# Reshaping an antibody against an excisionase-family protein

How can an antibody cover greasy side chains without stranding the charges and backbone groups between them? That was the problem posed by this site, a patchwork of helix, loop and strand on an excisionase-family DNA-binding domain protein from Turicibacter.

Target: MAKVEVAVKDKKLITLDEAAALLNTSVPTVRKLANVGLIPFLRLGTGIRIKMIDLDGFCEGLTYKKFDLDTLEIIDLLPTDISA

Starting antibody Fv: VH: EVQLVESGAEVKKPGASVKVSCKASGYTFDYYFIHWVRQAPGQRLEWMGWIGTDGISKKYSQKFQDRVTITRDTSASTAYMELSSLRSEDTAIYYCARSNGFFGFYSGGSGSPYEFYWGQGTLVTVSS VL: QSALTQPASVSGSPGQSITISCTGTSSDVRNLNYVSWFQQHPGKAPKLMLYDVSKRASGVSSRFSGSKSGNTASLTISGLQAEDEADYYCSSITSSITLVFGGGTKLTVL

A model of the two together, with the target as the first chain:
Amino acid sequence: MAKVEVAVKDKKLITLDEAAALLNTSVPTVRKLANVGLIPFLRLGTGIRIKMIDLDGFCEGLTYKKFDLDTLEIIDLLPTDISA
Amino acid sequence: EVQLVESGAEVKKPGASVKVSCKASGYTFDYYFIHWVRQAPGQRLEWMGWIGTDGISKKYSQKFQDRVTITRDTSASTAYMELSSLRSEDTAIYYCARSNGFFGFYSGGSGSPYEFYWGQGTLVTVSS
Amino acid sequence: QSALTQPASVSGSPGQSITISCTGTSSDVRNLNYVSWFQQHPGKAPKLMLYDVSKRASGVSSRFSGSKSGNTASLTISGLQAEDEADYYCSSITSSITLVFGGGTKLTVL
């Protein structure tokens, strides 16, 4: 009998689906980020979970960077990369 | 308690291959990366490569990429490093190490502590 | 081929403080966004001492501290003890998500 709904943004542990939604990307992409060690994960029972604080840390880590998912490289963005 | 038990010392001839195993216990093998690092006698540490949790994601040092293959077998909780075309300069202690990834290396915001635990090493001697 | 430069050796007397430097010299690691330090006694495997520049690994004495300024990270050992005599390696992670070690520094306690 689950009586309390919690918005995803307020959860302490989130699923891969929820992480993908929060990052505006796909579950396969989140799984790859975990598999290359950029987002830590844990298991609660049989389910894989991500701590929200670790998702936030991932986002902070990519500020002014791009991550190439095919080559597994993190590249600093130049100031001119964001000019209109 | 985390334990990484490497296979025993090996003596090889130039041109042969060696495959060192690294068996993990005391933790869930599936959640940790395995690195391979070697150290020739009296020399510095040299990183050789890592293999991710899916057994597919991996990176090799450019120095070794043509000769090294890193694999893992989740059912056996074991990682392997195979180095081919051995030379006398490959005489070294080969360490496996496990880490919980690279998270937080671009920020100070991660709440999870970094872990990096080493096996006790495998001596590989290459001599004619 | 180390992109991280360390002094070959440092020395100190018991009770003193010493500092070991680690300088990023290539564009790949010069920002030192993430630095770890490893201690290695002769004949032993290395042990993680510090990570993320200044955070101590579990069980590591508060005598070990770390800092970074510009492209140079520093490991400081206060209250130097004989058992601190060892080799010390800094490490960082490249933009290609590969690991790099410095050349190592031999600490002698006189």

All structures, and all judgments of whether a swap helped or hurt binding, were computed rather than measured. H: and L: mark the antibody's heavy and light chains, each numbered sequentially, and unprefixed residues belong to the target. Each trial was built on, and compared with, the best design so far.

## Trial 1: H:Y106F

Note on H:Y106F: predicted binding stayed put. In CDR-H3, the tyrosine had rested against I74. Without the hydroxyl, the ring also reached L38, G61, L62 and K65, but the wider contact brought no clear advantage, and tyrosine was kept.

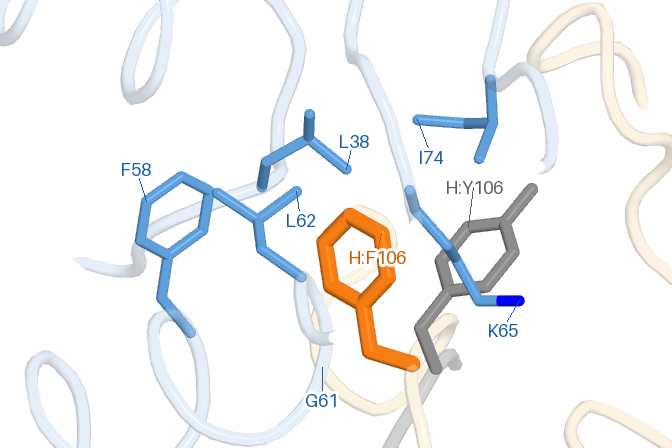
H:Y106F near L38, G61, L62, K65 and I74, with the old side chain gray, the new one orange and target residues blue. In every panel, a dashed line is a polar contact in that particular model; the description keeps to bonds found in a majority of the models.

## Trial 2: H:W50Y

The predicted effect of H:W50Y on binding was negative. The CDR-H2 tryptophan had lain against V36, and with tyrosine no reliable bound arrangement emerged. A smaller, more polar ring probably covered the valine less well, so tryptophan stayed.

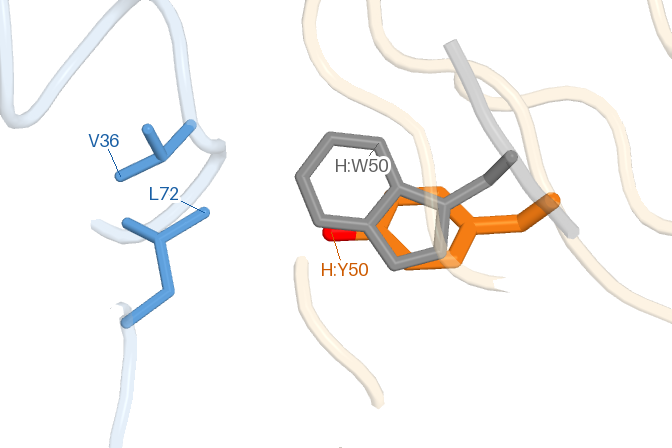
H:W50Y beside target V36 and L72.

## Trial 3: H:Y31D

Carrying H:Y31D, the binder improved in predicted binding and became the best design so far. The CDR-H1 tyrosine had touched F41 and R43, hydrogen-bonding to the latter. Aspartate retained both neighbours and formed a salt bridge with R43, suggesting that this arginine preferred an opposite charge to a neutral hydroxyl.

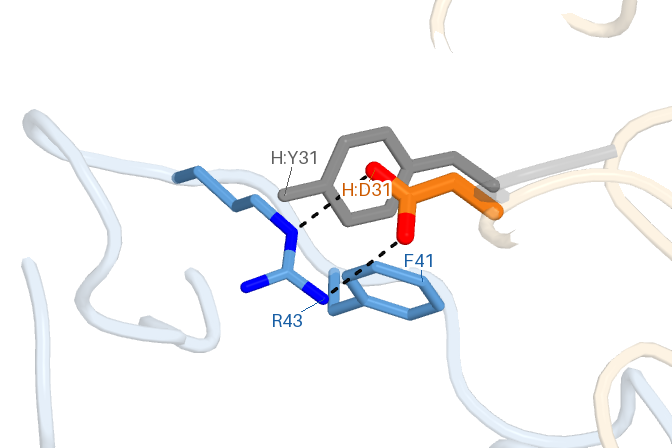
H:Y31D beside target F41 and R43.

## Trial 4: H:K59L

Basically, H:K59L pushed predicted binding sharply downward and was dropped. This CDR-H2 lysine had leaned on L72, hydrogen-bonded to the T71 and L72 backbone, and paired with E73. Leucine can offer only the hydrophobic part of that, which may explain why the variant could not be placed with confidence.

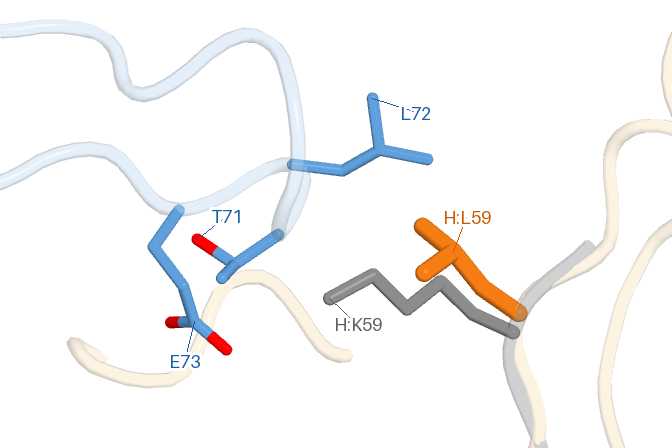
H:K59L, laid onto the earlier design's pose, near target T71, L72 and E73.

## Trial 5: H:G52S

With H:G52S, the binder was predicted to grip the target better, and the swap was carried forward. The CDR-H2 glycine had grazed N35, and serine only brushed N35 and V36. However, nearby H:D54 gained a hydrogen bond to N35. The benefit may have been indirect, with serine steadying the loop against the target helix.

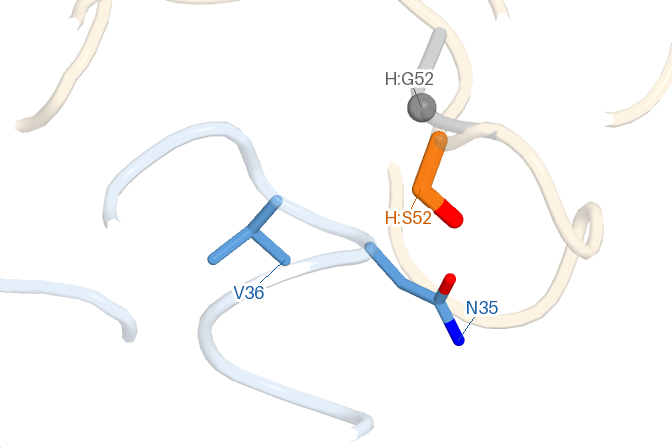
H:G52S beside target N35 and V36.

## Trial 6: H:D54S/H:S112I

Predicted binding after H:D54S/H:S112I deteriorated severely, and the pair was discarded. H:D54 had hydrogen-bonded to N35, while H:S112, in CDR-H3, had sat against P40 and hydrogen-bonded to the target's own D54. Shortening one side chain and removing the other's hydroxyl put both bonds at risk. No trustworthy complex emerged, and neither swap could be blamed individually.

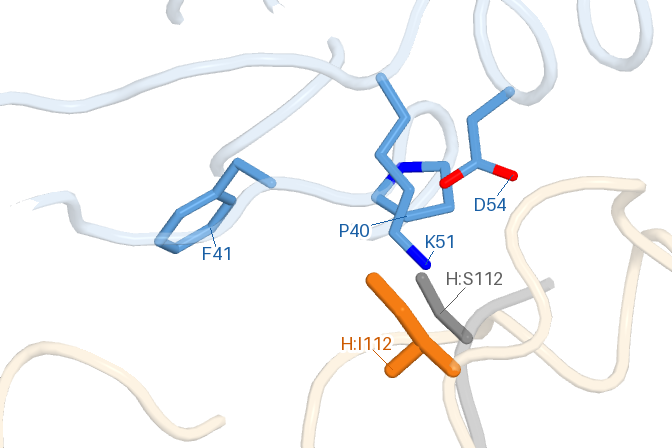
H:S112I, laid onto the earlier design's pose, near target P40, F41, K51 and D54.

## Trial 7: H:S112E

Note on H:S112E: predicted binding went down steeply, so serine stayed. The variant had no dependable pose. Glutamate is longer than serine and cannot replace its hydroxyl as a donor to target D54. It probably also brought like charges together, despite the nearby K51.

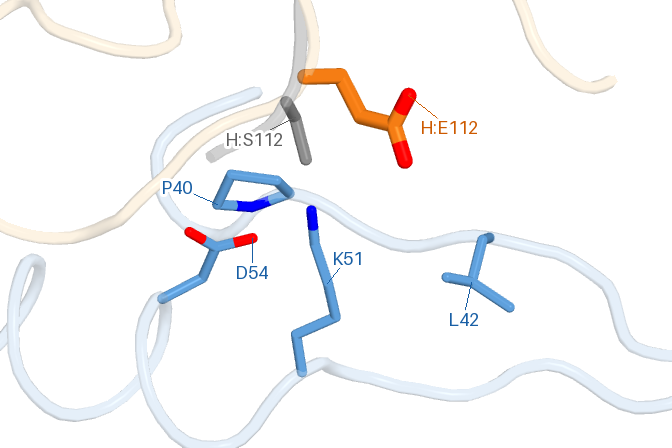
H:S112E among target P40, L42, K51 and D54.

## Trial 8: H:G108S/L:I97Y

The predicted effect of H:G108S/L:I97Y on binding was strongly negative, and neither swap was kept. H:G108 had skimmed G57, while L:I97, in CDR-L3, had nestled among L38, F67, L72 and I74. The binding mode became uncertain. Tyrosine may have crowded that hydrophobic patch, or serine may have restricted CDR-H3.

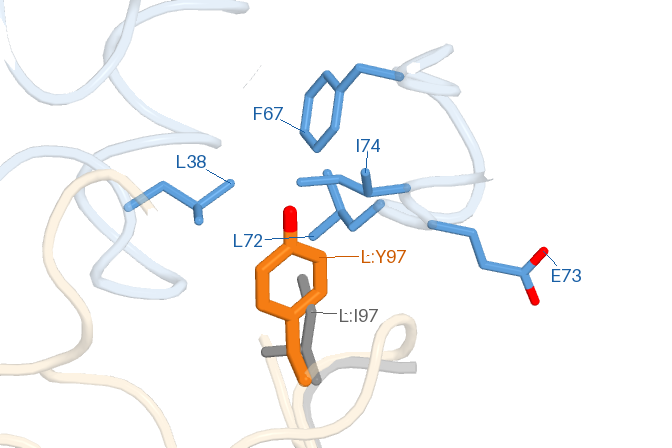
L:I97Y among target L38, F67, L72, E73 and I74.

## Trial 9: H:D31Y

Carrying H:D31Y, the binder was greatly impaired in predicted binding, so aspartate remained. The restored tyrosine touched R43 but lost the salt bridge and the F41 contact. Elsewhere, H:T53 lost its backbone bond with N35 and H:K59 its salt bridge with E73. New contacts, from H:S52 to N35 and H:S112 to K51, apparently did not compensate. This reversal reinforced the case for an acid facing R43.

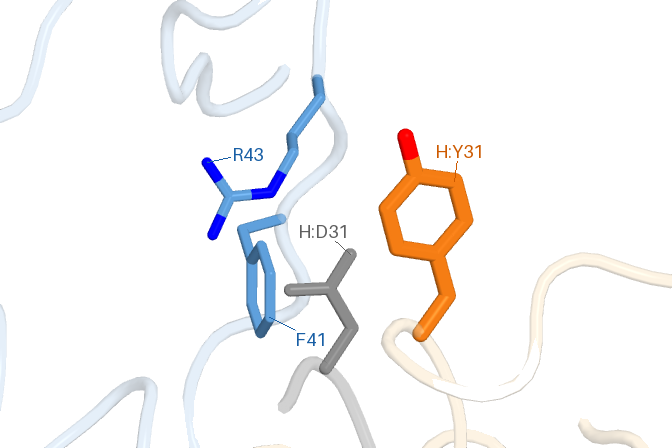
H:D31Y beside target F41 and R43.

## Trial 10: H:F103L

Basically, H:F103L left predicted binding where it was. The CDR-H3 phenylalanine had rested on P40, whereas leucine found no lasting partner on the target. The ring's contact therefore seemed dispensable, although with nothing gained the swap was not adopted.

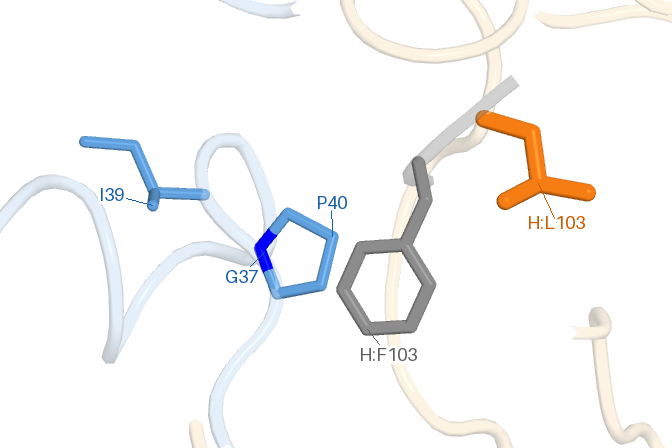
H:F103L near target G37, I39 and P40.

## Trial 11: H:K59L/H:F103L

With H:K59L/H:F103L, the binder was predicted to grip the target far worse, and the pair was set aside. No convincing complex was found. Alone, H:F103L had been neutral and H:K59L very damaging, so the likely cause was again the loss of lysine's bonds to E73 and the neighbouring backbone.

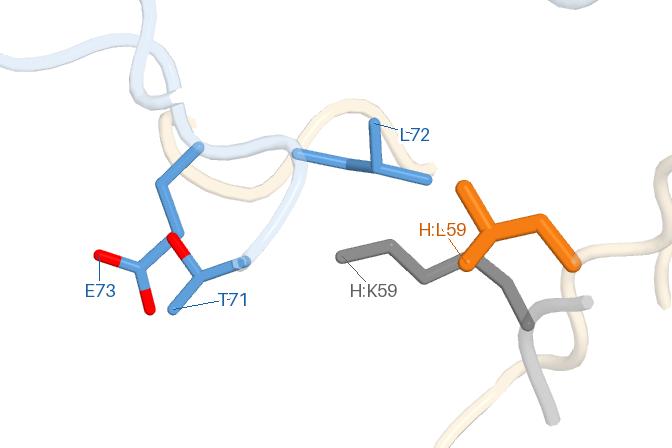
H:K59L near target T71, L72 and E73.

## Trial 12: H:S112Y

Predicted binding after H:S112Y deteriorated, and serine was retained. Tyrosine gave up the P40 contact and the hydrogen bond to target D54, merely brushing K51. A hydroxyl alone was apparently not enough: at the far end of a bulky ring, it could not stand in for serine's.

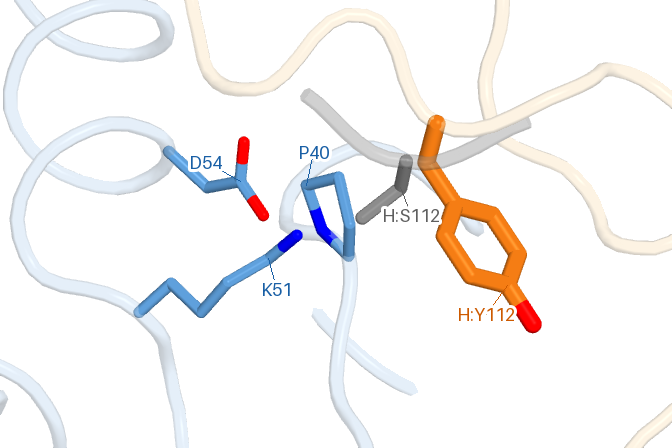
H:S112Y near target P40, K51 and D54.

## Trial 13: H:G101L/H:S112P

Note on H:G101L/H:S112P: predicted binding fell heavily, and both were rejected. H:G101 had lain at the fringe of G37. Leucine added bulk there, while proline removed the groups with which H:S112 could donate to target D54. Either could have distorted CDR-H3, but the unresolved pose did not show which.

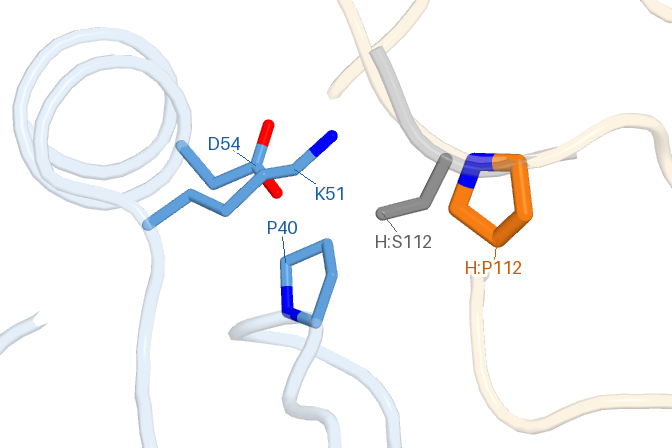
H:S112P near target P40, K51 and D54.

## Trial 14: H:F103E

The predicted effect of H:F103E on binding was severely negative, so phenylalanine stayed. A charge replaced the ring beside P40, and the antibody no longer settled into a credible position. Since leucine had been tolerated, the trouble was probably the cost of holding a carboxylate in nonpolar surroundings.

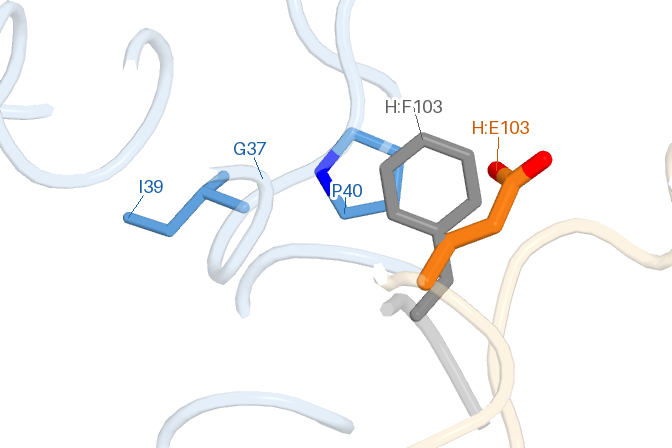
H:F103E near target G37, I39 and P40.

## Trial 15: H:F33I/H:S107T

Carrying H:F33I/H:S107T, the binder improved in predicted binding and became the best design so far. In CDR-H1, H:F33 had by then only grazed G37, whereas isoleucine fitted against V36. H:S52 also closed onto V36, and H:Y106 onto G57 and E60. Neither serine nor threonine at H:107 held a persistent target contact. Better coverage of V36 was a plausible explanation, but threonine could have helped by shaping CDR-H3, and the swaps were never tested separately.

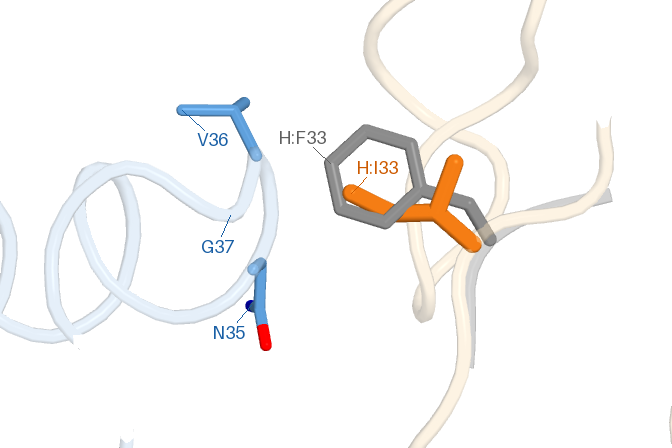
H:F33I beside target N35, V36 and G37.

## Trial 16: H:I56D/L:I97M

Basically, H:I56D/L:I97M moved predicted binding neither way, and the pair was not adopted. H:56, in CDR-H2, stayed clear of lasting contact with either side chain. L:I97 had touched L38 and I74. Flexible methionine kept L38 and traded I74 for V36, F67 and L72, while H:Y106 lost touch with E60. The contacts seemed to have been redistributed without net gain.

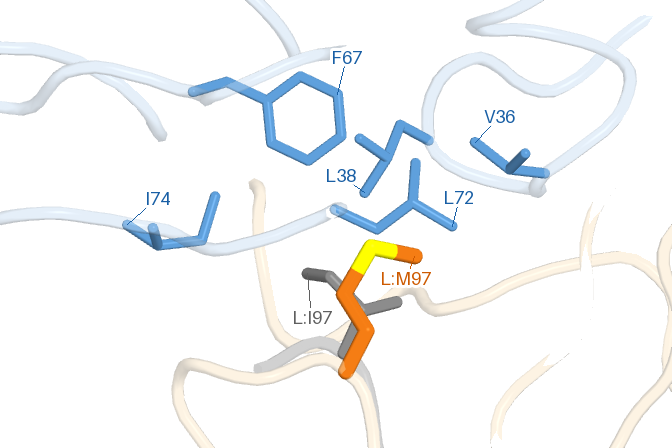
L:I97M among target V36, L38, F67, L72 and I74.

## The final design

The best design overall came from trial 15 and carried H:Y31D/H:F33I/H:G52S/H:S107T. Its predicted binding was far better than that of the starting antibody, and its modelled interface was moderately confident.

Final antibody Fv: VH: EVQLVESGAEVKKPGASVKVSCKASGYTFDDYIIHWVRQAPGQRLEWMGWISTDGISKKYSQKFQDRVTITRDTSASTAYMELSSLRSEDTAIYYCARSNGFFGFYTGGSGSPYEFYWGQGTLVTVSS VL: QSALTQPASVSGSPGQSITISCTGTSSDVRNLNYVSWFQQHPGKAPKLMLYDVSKRASGVSSRFSGSKSGNTASLTISGLQAEDEADYYCSSITSSITLVFGGGTKLTVL

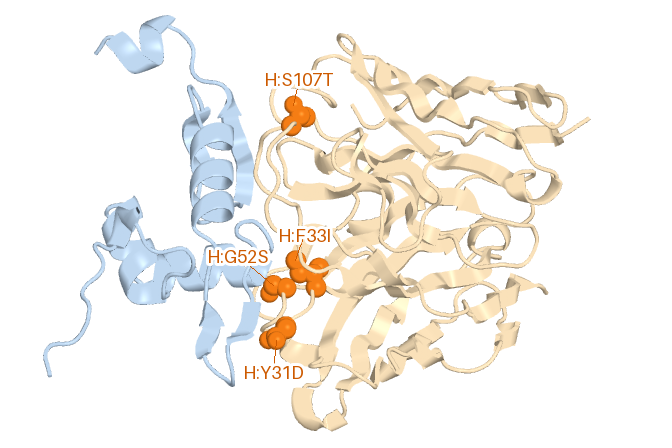
The final complex, with the target pale blue, the binder pale orange and side chains that differ from the start as orange spheres.

## What this target wants from a binder

The predictions favored complementary charges at two places: aspartate at H:31 facing R43, and lysine at H:59 reaching E73 and the T71 and L72 backbone. Replacing either with the uncharged residue tried was very costly.

Around V36, they favored tryptophan at H:50, serine at H:52 and, in combination with H:T107, isoleucine at H:33. H:T53 and H:D54 supplied hydrogen bonds to neighbouring N35. The L38 and I74 patch was covered by hydrophobic H:F105 and L:I97, while backbone bonds tied H:F102 to G37 and L:S95 to I74. Several of these contacts were never tested by a swap.

Beside P40 and target D54, the predictions favored a small hydrogen-bond donor at H:112, where every variant lacking serine fared worse. H:103 accepted either phenylalanine or leucine. The things to avoid were an acid at H:103, extra bulk or negative charge at H:112, and the assumption that touching more target residues must improve predicted binding.